Designing a nanobody against a helix-turn-helix protein

The site on this target, a helix-turn-helix domain-containing protein from Gammaproteobacteria, poses a mixed chemical problem. Its helices expose leucines and alanines right beside arginine and threonine, with more polar loops nearby. A binder has to cover nonpolar surface while accommodating neighbours that would otherwise be solvated.

Target sequence: MNVRESSLIAYDTLKTADLGRQEKQVLAGVALLIRTGQHTDGWVSRRQIAQLTGLETSTVAARTNSLIAAHRLVESEELTPCPVTGRNVHKVGLPASGGRAAA

Starting nanobody: QVQLVESGGGLVQAGGSLRLSCAASGLTSSIYAMGWFRQAPGKEREFVAAINNGGNTLYADSVKGRFTISRDNSKNTQYLQMNSLKPEDTAVYYCAAFDIGAGWANEEDDYWGQGTQVTVSS

Predicted complex (target, then binder):
């Protein structure tokens, strides 16, 4: 019951077509970190995204917040250690099409 | 239609070098990075290296310092320079193109080439 047909269709229609350049970079950065195993259970830190994309940390923060508000990213409820800084942070992941772990 | 064609595989002595190429055609704007995976007999496919559209790179720990991924944007071709090869690098190497649209389905794979065999002997 993780995935509804309507959720898959909605995510598909929300590809990168309507995103600004930096939002696309951030979303692609998250996807690449996940596809290459640089994640914990689908979660990545904003600092990992900044290192991968070359964007300033403040820019990454702003764009991830925009993407979360637009339901293109999800934010973790738990604080866990960032692999770059060691600080406990809320991480981000791809939404719902996997249905994973958001609980 | 995205198509990826690998070349450059072969047999090489330990300590030697090979350069893999992946020529891409039909790339779309949803392709955000390219890279290489490998699979040895009896093992799961594992990540080797990736390069994104901005030129930023990622490497698996097992290949850092020995392998270099690069891209020639004018030819839509990426390269994997493999130096200091070891027998444990023996595998079929697959070129991949990472599609953000595929991530939305969670069940869809990225685009993959047919694979090229790399064999490292002592």
């Amino acid at each position: 019951m993780n995935v509804r047909e309507s959720s898959l269709i909605a995510y598909d229609t929300l590809k990168t077509a309507d995103l600004g350049r930096q939002e696309k970079q951030v979303l692609a950065g998250v996807a690449l970190l996940i596809r290459t195993g640089q994640h914990t259970d689908g979660w990545v830190s904003r600092r990992q995204i900044a290192q991968l994309t070359g964007l300033e940390t403040s820019t990454v923060a702003a764009r991830t917040n925009s993407l979360i508000a637009a339901h293109r990213l999800v934010e973790s409820e738990e604080l866990t250690p960032c692999p770059v800084t060691g600080r406990n942070v809320h991480k981000v992941g791809l939404p719902a099409s996997g249905g994973r772990a958001a609980a | 239609q995205v198509q990826l064609v690998e070349s450059g595989g072969g047999l090489v002595q330990a300590g030697g070098s090979l350069r893999l190429s992946c020529a891409a055609s039909g790339l779309t704007s949803s392709i955000y990075a390219m890279g290489w995976f490998r699979q040895a007999p009896g093992k799961e496919r594992e990540f080797v290296a990736a390069i994104n559209n901005g030129g930023n790179t990622l490497y698996a720990d097992s290949v850092k310092g020995r392998f270099t991924i690069s891209r020639d944007n004018s030819k839509n071709t990426q390269y994997l320079q493999m130096n200091s090869l070891k027998p444990e690098d023996t595998a079929v190497y697959y070129c991949a193109a990472f599609d953000i649209g595929a991530g939305w389905a969670n069940e869809e794979d990225d685009y993959w080439g047919q694979g090229t065999q790399v064999t490292v002997s002592s």

All structures here are computed, and every change in binding reflects how a prediction rates the interface, not a measurement. Residues are numbered sequentially along each chain, without an antibody numbering scheme.

At the start, the binder's Tyr32, Ala33, Ala50 and Phe98 gather around target Leu32, while its Asn56 and Leu58 meet target Leu52. Each variant is made from, and compared with, the working design, meaning the best so far.

1. With glycine in place of Ala102 and isoleucine in place of Asp110, both in CDR3, predicted binding is improved. Position 102 has no steady contact either way, while 110 trades a salt bridge with target Arg35 for packing against it. The pose shifts, bringing binder Leu58 onto target Leu33 and Phe98 onto target Thr36, and binder Asn52 hydrogen-bonds to the backbone of target Leu52. The new packing may outweigh the lost charge pair, though neither mutation is isolated. Both enter the working design.

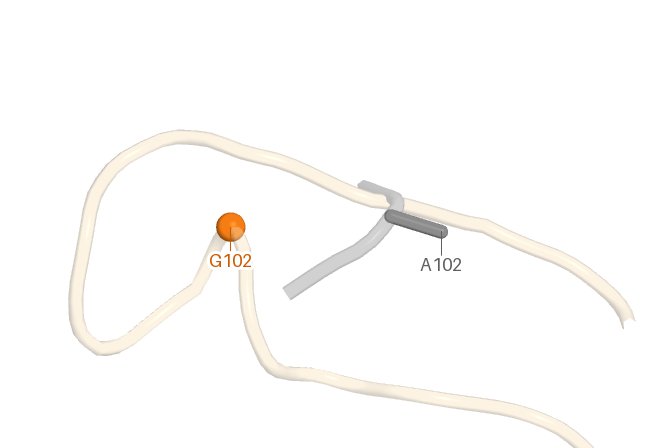
Glycine in place of Ala102, with the old binder laid onto the new pose; close-ups show old side chains gray, new ones orange and target residues blue, though none is near enough here. Here and below, any dashes link polar atoms that lie close in one sampled model; the description keeps to bonds found in a majority of the models.

2. Phenylalanine in place of Tyr59, leucine in place of Phe98 and arginine in place of Ile100 give a large predicted loss. No reliable pose emerges. Phe98 had covered target Leu32, Arg35 and Thr36, and Ile100 lay against target Ala28, whereas Tyr59 only grazed target Gln38. Shrinking the ring and bringing charge to a nonpolar patch are both plausible causes.

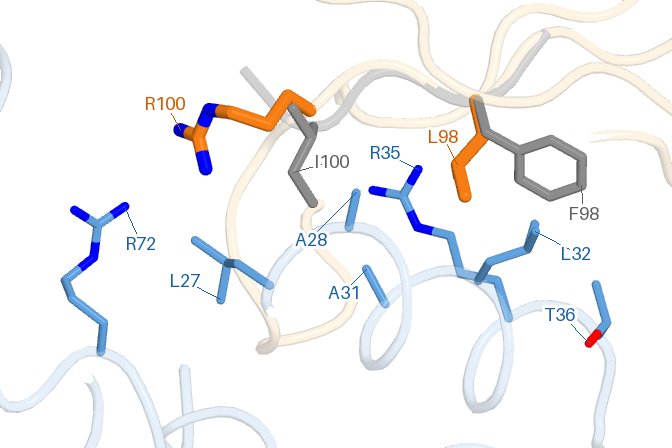
Arginine at 100 and leucine at 98, laid onto the earlier pose near target Ala28, Leu32 and Arg35.

3. The variant with methionine in place of Ala50, glutamine in place of Phe98 and tyrosine in place of Ile110 ranks far lower. It cannot be placed with confidence. Glutamine would put a polar amide against target Leu32, and the larger side chains might crowd target Leu32 and Arg35, but their effects cannot be separated.

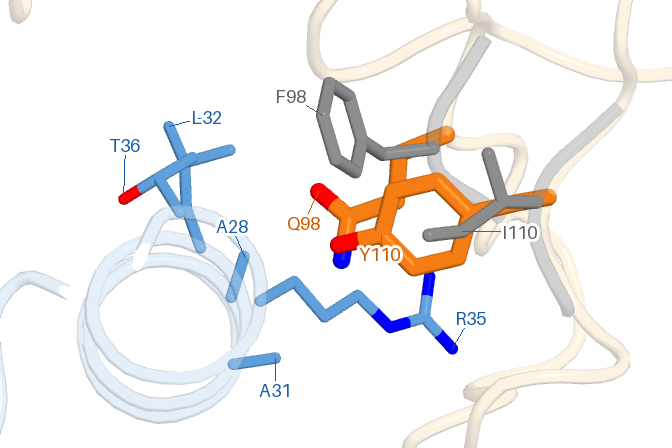
Glutamine at 98 and tyrosine at 110, laid onto the earlier pose near target Leu32, Arg35 and Thr36.

4. Putting tyrosine in place of Ala33, glutamate in place of Asn106 and tyrosine in place of Asp109 sharply reduces predicted binding. Tyr33, in CDR1, reaches target Leu52 as well as Leu32, and Tyr109 finds target Leu14, Ala28 and Ala31; position 106 stays clear. However, the pose moves, pulling binder Tyr32 off target Ala28 and Leu32, and Asn56 off target Leu52. The added rings seem to displace better packing than they supply.

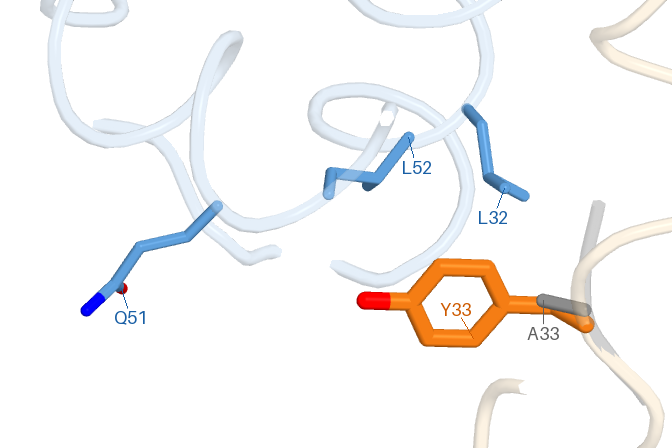
Tyrosine in place of Ala33 beside target Leu32, Gln51 and Leu52, with the old binder laid onto the new pose.

5. With phenylalanine in place of Tyr59, methionine in place of Phe98 and glutamate in place of Asp99, predicted affinity decreases. Met98 keeps target Leu32 but gives up Arg35 and Thr36, while contacts at binder positions 59 and 99 do not change. That points toward 98, where a flexible chain probably cannot match the breadth of a ring.

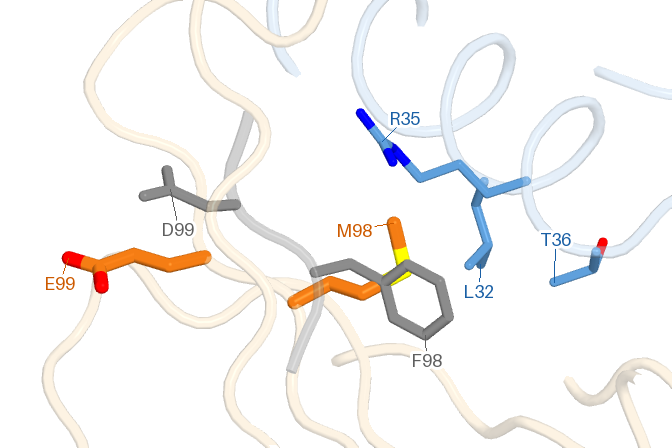
Methionine at 98 and glutamate at 99, with target Leu32, Arg35 and Thr36.

6. Tryptophan in place of Tyr32, serine in place of Asn56 and threonine in place of Asp99 are together predicted to bind much worse. The indole extends to target Gln25, Gly29 and Leu52, Ser56 swaps packing on target Leu52 for a hydrogen bond to the target's Gln51 backbone, and position 99 remains out of contact. As the binder shifts, its Ala33 leaves target Leu32 and its Leu58 leaves target Leu33 and Thr36. Again, new contacts apparently cost the existing fit.

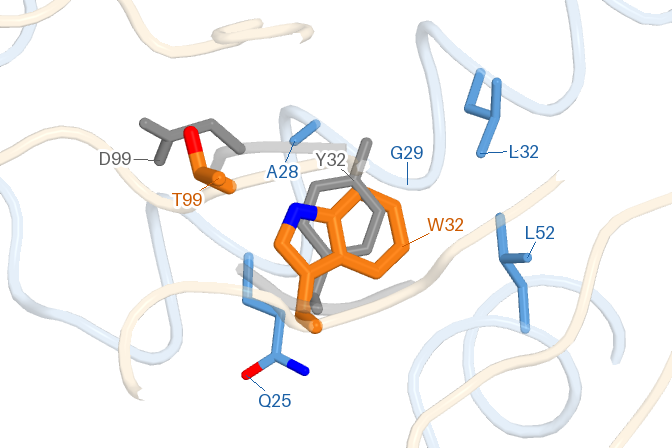
Tryptophan at 32 and threonine at 99, with target Ala28, Leu32 and Leu52, the old binder laid onto the new pose.

7. Leucine in place of both Phe98 and Ile100, with proline in place of Ile110, brings a steep drop in predicted affinity. In a shifted pose, Leu98 only brushes target Leu32, Pro110 hardly reaches target Arg35, and position 100 moves from target Ala28 to Leu27. The central helix is probably left poorly covered, and proline may also constrain CDR3.

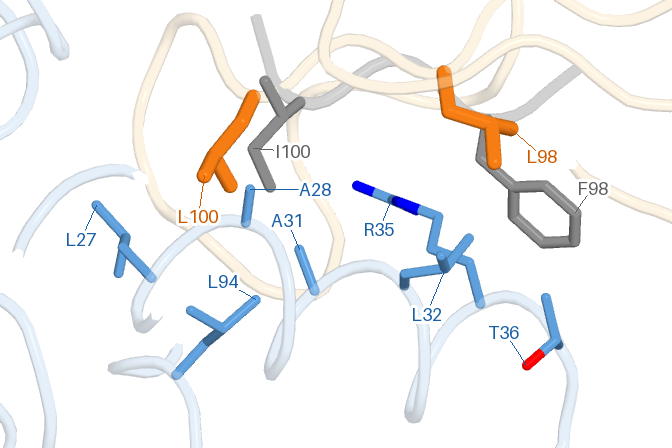
Leucines at 98 and 100, with target Leu27, Ala28, Leu32 and Arg35.

8. Proline in place of Ala33 and lysine in place of Leu58 rank far lower. The prediction settles on no dependable pose. Leu58, in CDR2, had spanned target Leu32, Leu33, Thr36, Gln38 and Leu52, a largely nonpolar surface ill suited to a charge. Proline could equally distort the binder's backbone beside target Leu32.

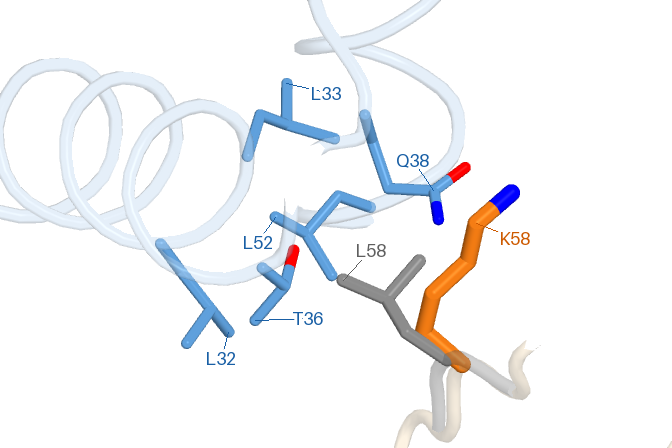
Lysine in place of Leu58, laid onto the earlier pose among target Leu32, Leu33, Thr36 and Leu52.

9. Leucine in place of Ile100, tyrosine in place of Trp104 and aspartate in place of Glu108, all in CDR3, give a predicted gain. Leu100 adds target Leu27 to Ala28. Where tryptophan lay on target Leu27, Tyr104 packs against target Tyr11, Pro95 and Ser97 and hydrogen-bonds to that tyrosine. Position 108 loses a marginal touch on target Arg35. The loop appears to gain a foothold on the target's C-terminal segment, and all three mutations are carried forward.

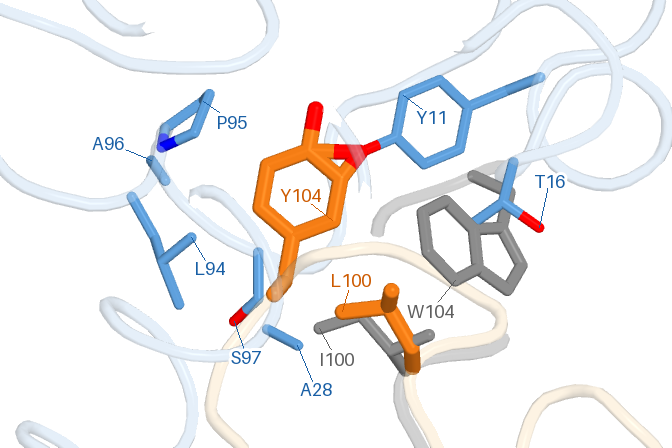
Tyrosine at 104 and leucine at 100, with target Tyr11, Ala28, Pro95 and Ser97, the old binder laid onto the new pose.

10. With phenylalanine in place of Tyr104, predicted binding is reduced. The ring leaves target Tyr11, Pro95 and Ser97 and falls back onto Leu27. Only the hydroxyl has been removed, so it probably helps hold the ring in the more polar location.

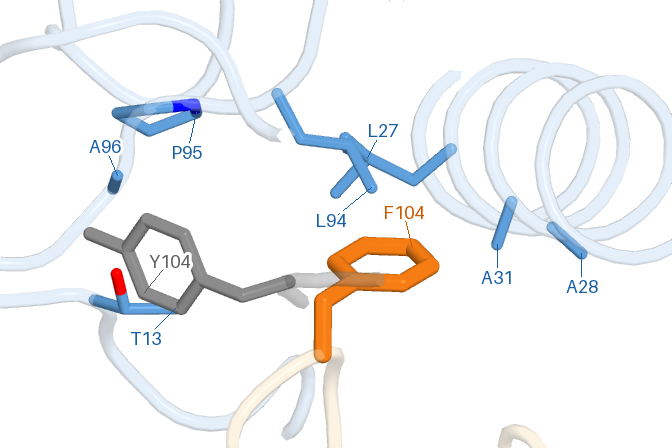
Phenylalanine in place of Tyr104, with target Leu27, Leu94 and Pro95.

11. Serine in place of Tyr32 leaves predicted binding essentially unchanged. The binder loses tyrosine's packing on target Ala28, Ala31 and Leu32 and its hydrogen bond to Arg35, and Phe98 also leaves that arginine. In the adjusted pose, however, Leu100 slides from target Leu27 onto Ala31 and Leu32, and the backbone of binder Gly103 bonds to target Arg72. This may compensate. The working design keeps tyrosine.

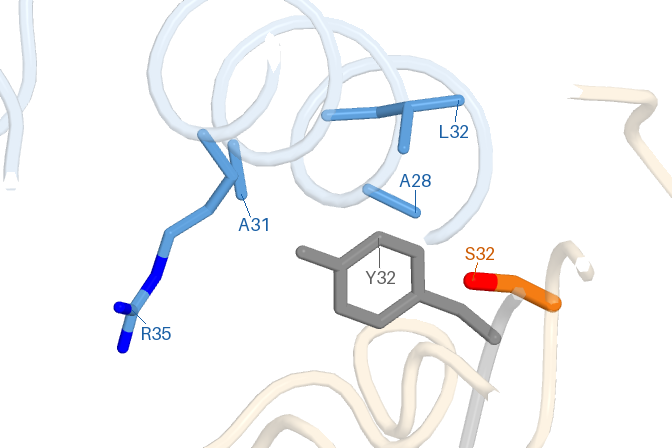
Serine in place of Tyr32, facing target Ala28, Ala31, Leu32 and Arg35.

12. Threonine in place of Gly101 is predicted to bind worse. Glycine skimmed target Thr16, while threonine has no steady partner. The pose shifts, moving binder Leu100 from target Leu27 to Ala31 and Leu32. A similar move was tolerated in variant 11, so the contacts explain little; the loop may need glycine's backbone freedom.

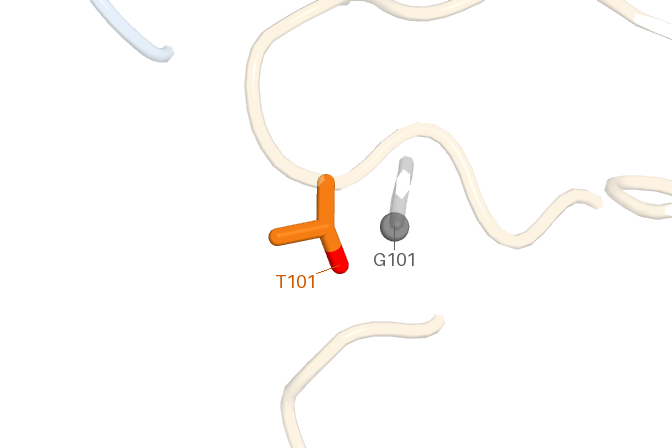
Threonine in place of Gly101, with the old binder laid onto the new pose and no target residue near enough to draw.

13. Tyrosine in place of Leu100 and aspartate in place of Asn106 rank about level with the working design. Tyr100 keeps target Leu27 and exchanges Ala28 for Thr16. Asp106 turns a glancing contact with target Ser97 into hydrogen bonds to its side chain and backbone, and binder Ala105 gains target Leu94. Such exposed bonds may only replace bonds to water. Neither mutation is kept.

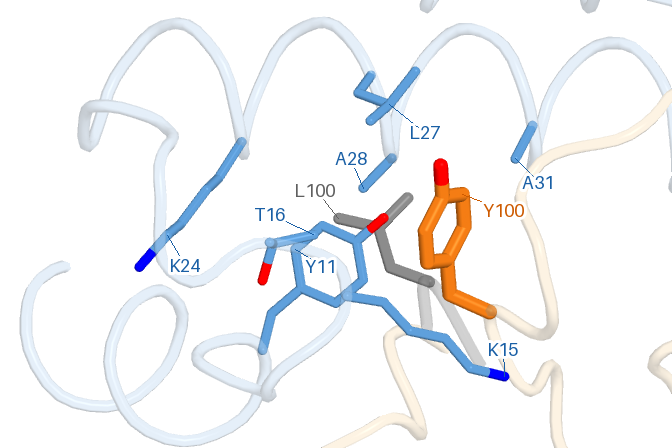
Tyrosine in place of Leu100, with target Thr16, Leu27 and Ala28.

14. With tryptophan in place of Asp109 and serine in place of Ile110, predicted affinity holds about steady. Trp109 gives up a salt bridge to target Arg35 but packs against Leu32, Arg35 and Thr36 and bonds to the arginine's backbone. Ser110 loses contact, and the pose shift takes binder Leu100 off target Leu27. It looks like an even exchange, and the working design stands.

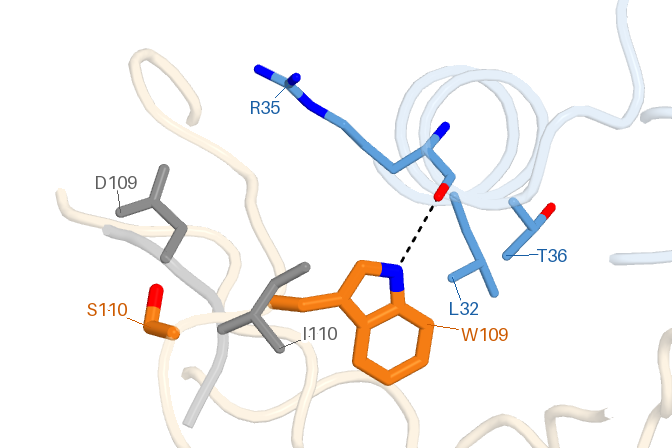
Tryptophan at 109 and serine at 110, with target Leu32, Arg35 and Thr36, the old binder laid onto the new pose.

15. Tryptophan in place of Ala105 makes no real difference to predicted binding. It packs on target Leu94, which alanine barely reached. This edge of the interface seems to accept bulk without rewarding it, and alanine stays.

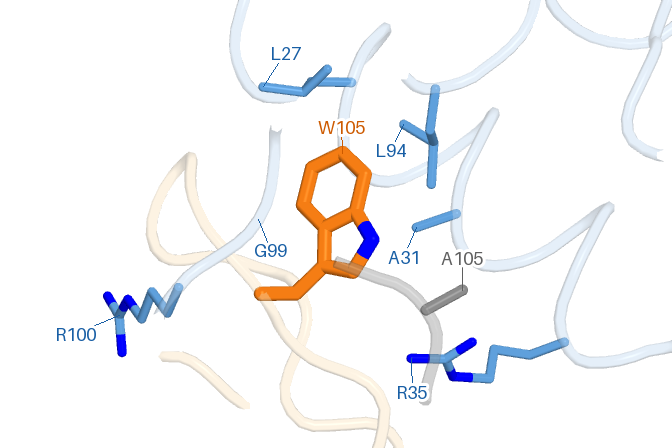
Tryptophan in place of Ala105 near target Arg35 and Leu94, with the old binder laid onto the new pose.

16. With leucine in place of Asn52, in CDR2, predicted affinity increases. The asparagine now only skirted target Leu32 and Leu52, whereas leucine packs against both and against Ala28. Binder Ala50 settles onto target Leu32, Asn56 onto Thr53 and Ala105 onto Leu94, although Leu100 lets go of target Ala28. Replacing an underused amide with hydrocarbon in this greasy patch is the likely benefit. Leucine joins the working design.

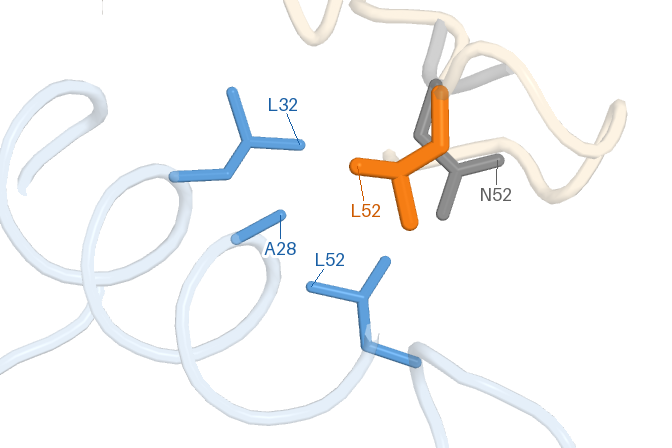
Leucine in place of Asn52, against target Ala28, Leu32 and Leu52.

17. Phenylalanine in place of Leu52, methionine in place of Asn56 and leucine in place of Phe98 produce a large predicted loss. No trustworthy pose remains. The bigger CDR2 side chains may overfill the space around target Leu52, but every variant lacking Phe98 has ranked lower, so they cannot be blamed on this evidence.

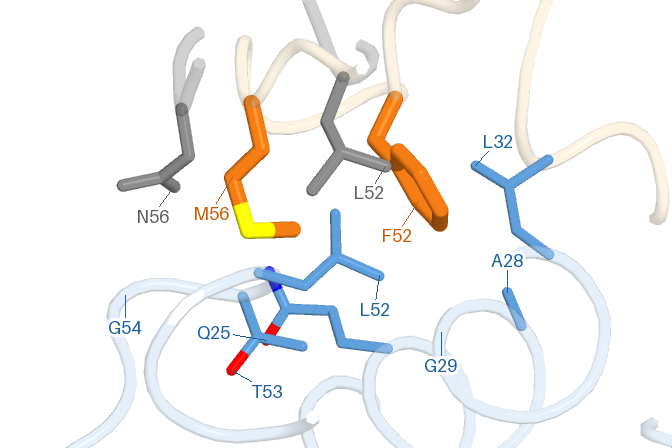
Phenylalanine at 52 and methionine at 56, with target Leu32, Leu52 and Thr53.

18. The variant with phenylalanine in place of Tyr104 and aspartate in place of Ile110 ranks lower. Tyr104 had been lying along target Pro95, Ala96 and Ser97, its backbone bonded to Arg35; phenylalanine retains only Pro95. Binder Ala105 loses its backbone bond to that proline, and Phe98 leaves target Thr36. Asp110 restores the salt bridge to target Arg35 without rescuing the variant. The result agrees with variant 10, though target Tyr11 is no longer among Tyr104's partners, so that particular bond cannot be the whole explanation.

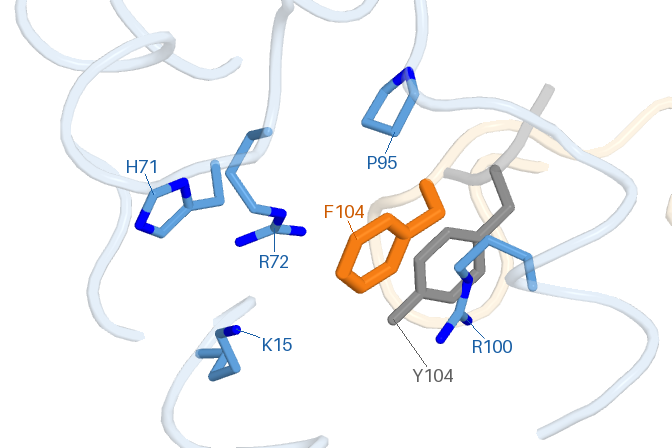
Phenylalanine in place of Tyr104 near target Arg72 and Pro95, with the old binder laid onto the new pose.

19. Asparagine in place of Ala50 greatly reduces predicted binding. It still touches target Leu32, but binder Leu58 comes off that leucine and Phe98 comes off target Thr36, while Asn56 swaps packing on target Thr53 for a bond to its backbone. A larger, polar group here probably wedges its neighbours away from the helix.

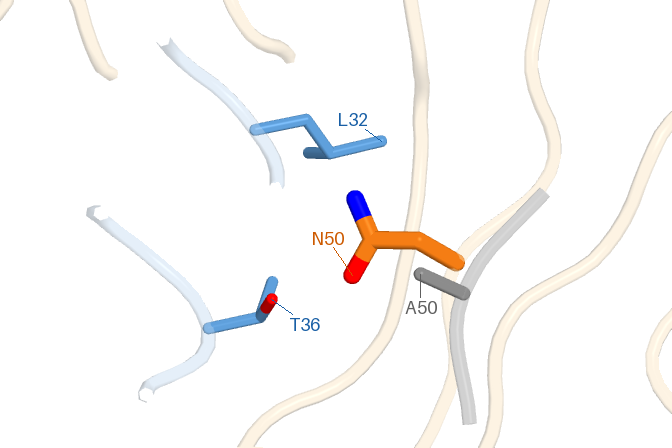
Asparagine in place of Ala50, beside target Leu32 and Thr36.

The best design overall is variant 16, which ranks far above the start and has a confidently predicted interface. It carries Leu52, Leu100, Gly102, Tyr104, Asp108 and Ile110.

Final nanobody: QVQLVESGGGLVQAGGSLRLSCAASGLTSSIYAMGWFRQAPGKEREFVAAILNGGNTLYADSVKGRFTISRDNSKNTQYLQMNSLKPEDTAVYYCAAFDLGGGYANEDDIYWGQGTQVTVSS

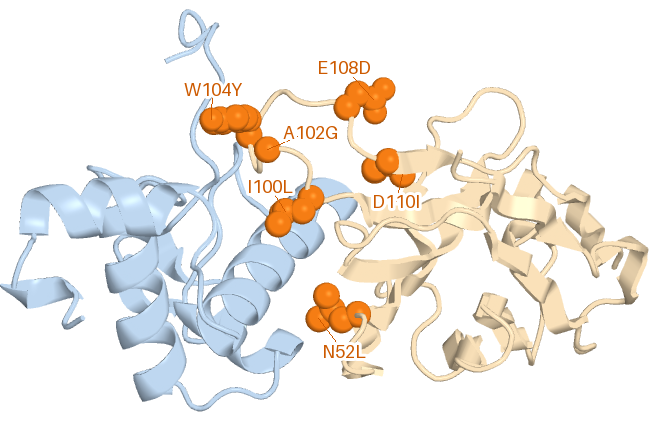
The final complex, with the target pale blue, the binder pale orange and side chains that differ from the start as orange spheres.

The predictions favor a close nonpolar fit around target Leu32, extending to the target's Ala28, Thr36 and Leu52. On the binder, that means leucine at 52, a small alanine at 50 and, on evidence from combined mutations only, alanine at 33, leucine at 58 and phenylalanine at 98. CDR3 does best with glycine at 101, an uncharged, largely hydrophobic side chain at 100 near target Leu27, and tyrosine at 104 along the target's Pro95 to Ser97. Binder positions 32 and 105 are more forgiving, and salt bridges to target Arg35 appear dispensable. The changes to avoid are polar or charged groups in the nonpolar centre, loss of the Tyr104 hydroxyl, and bulk that gains new contacts by pushing the established ones apart.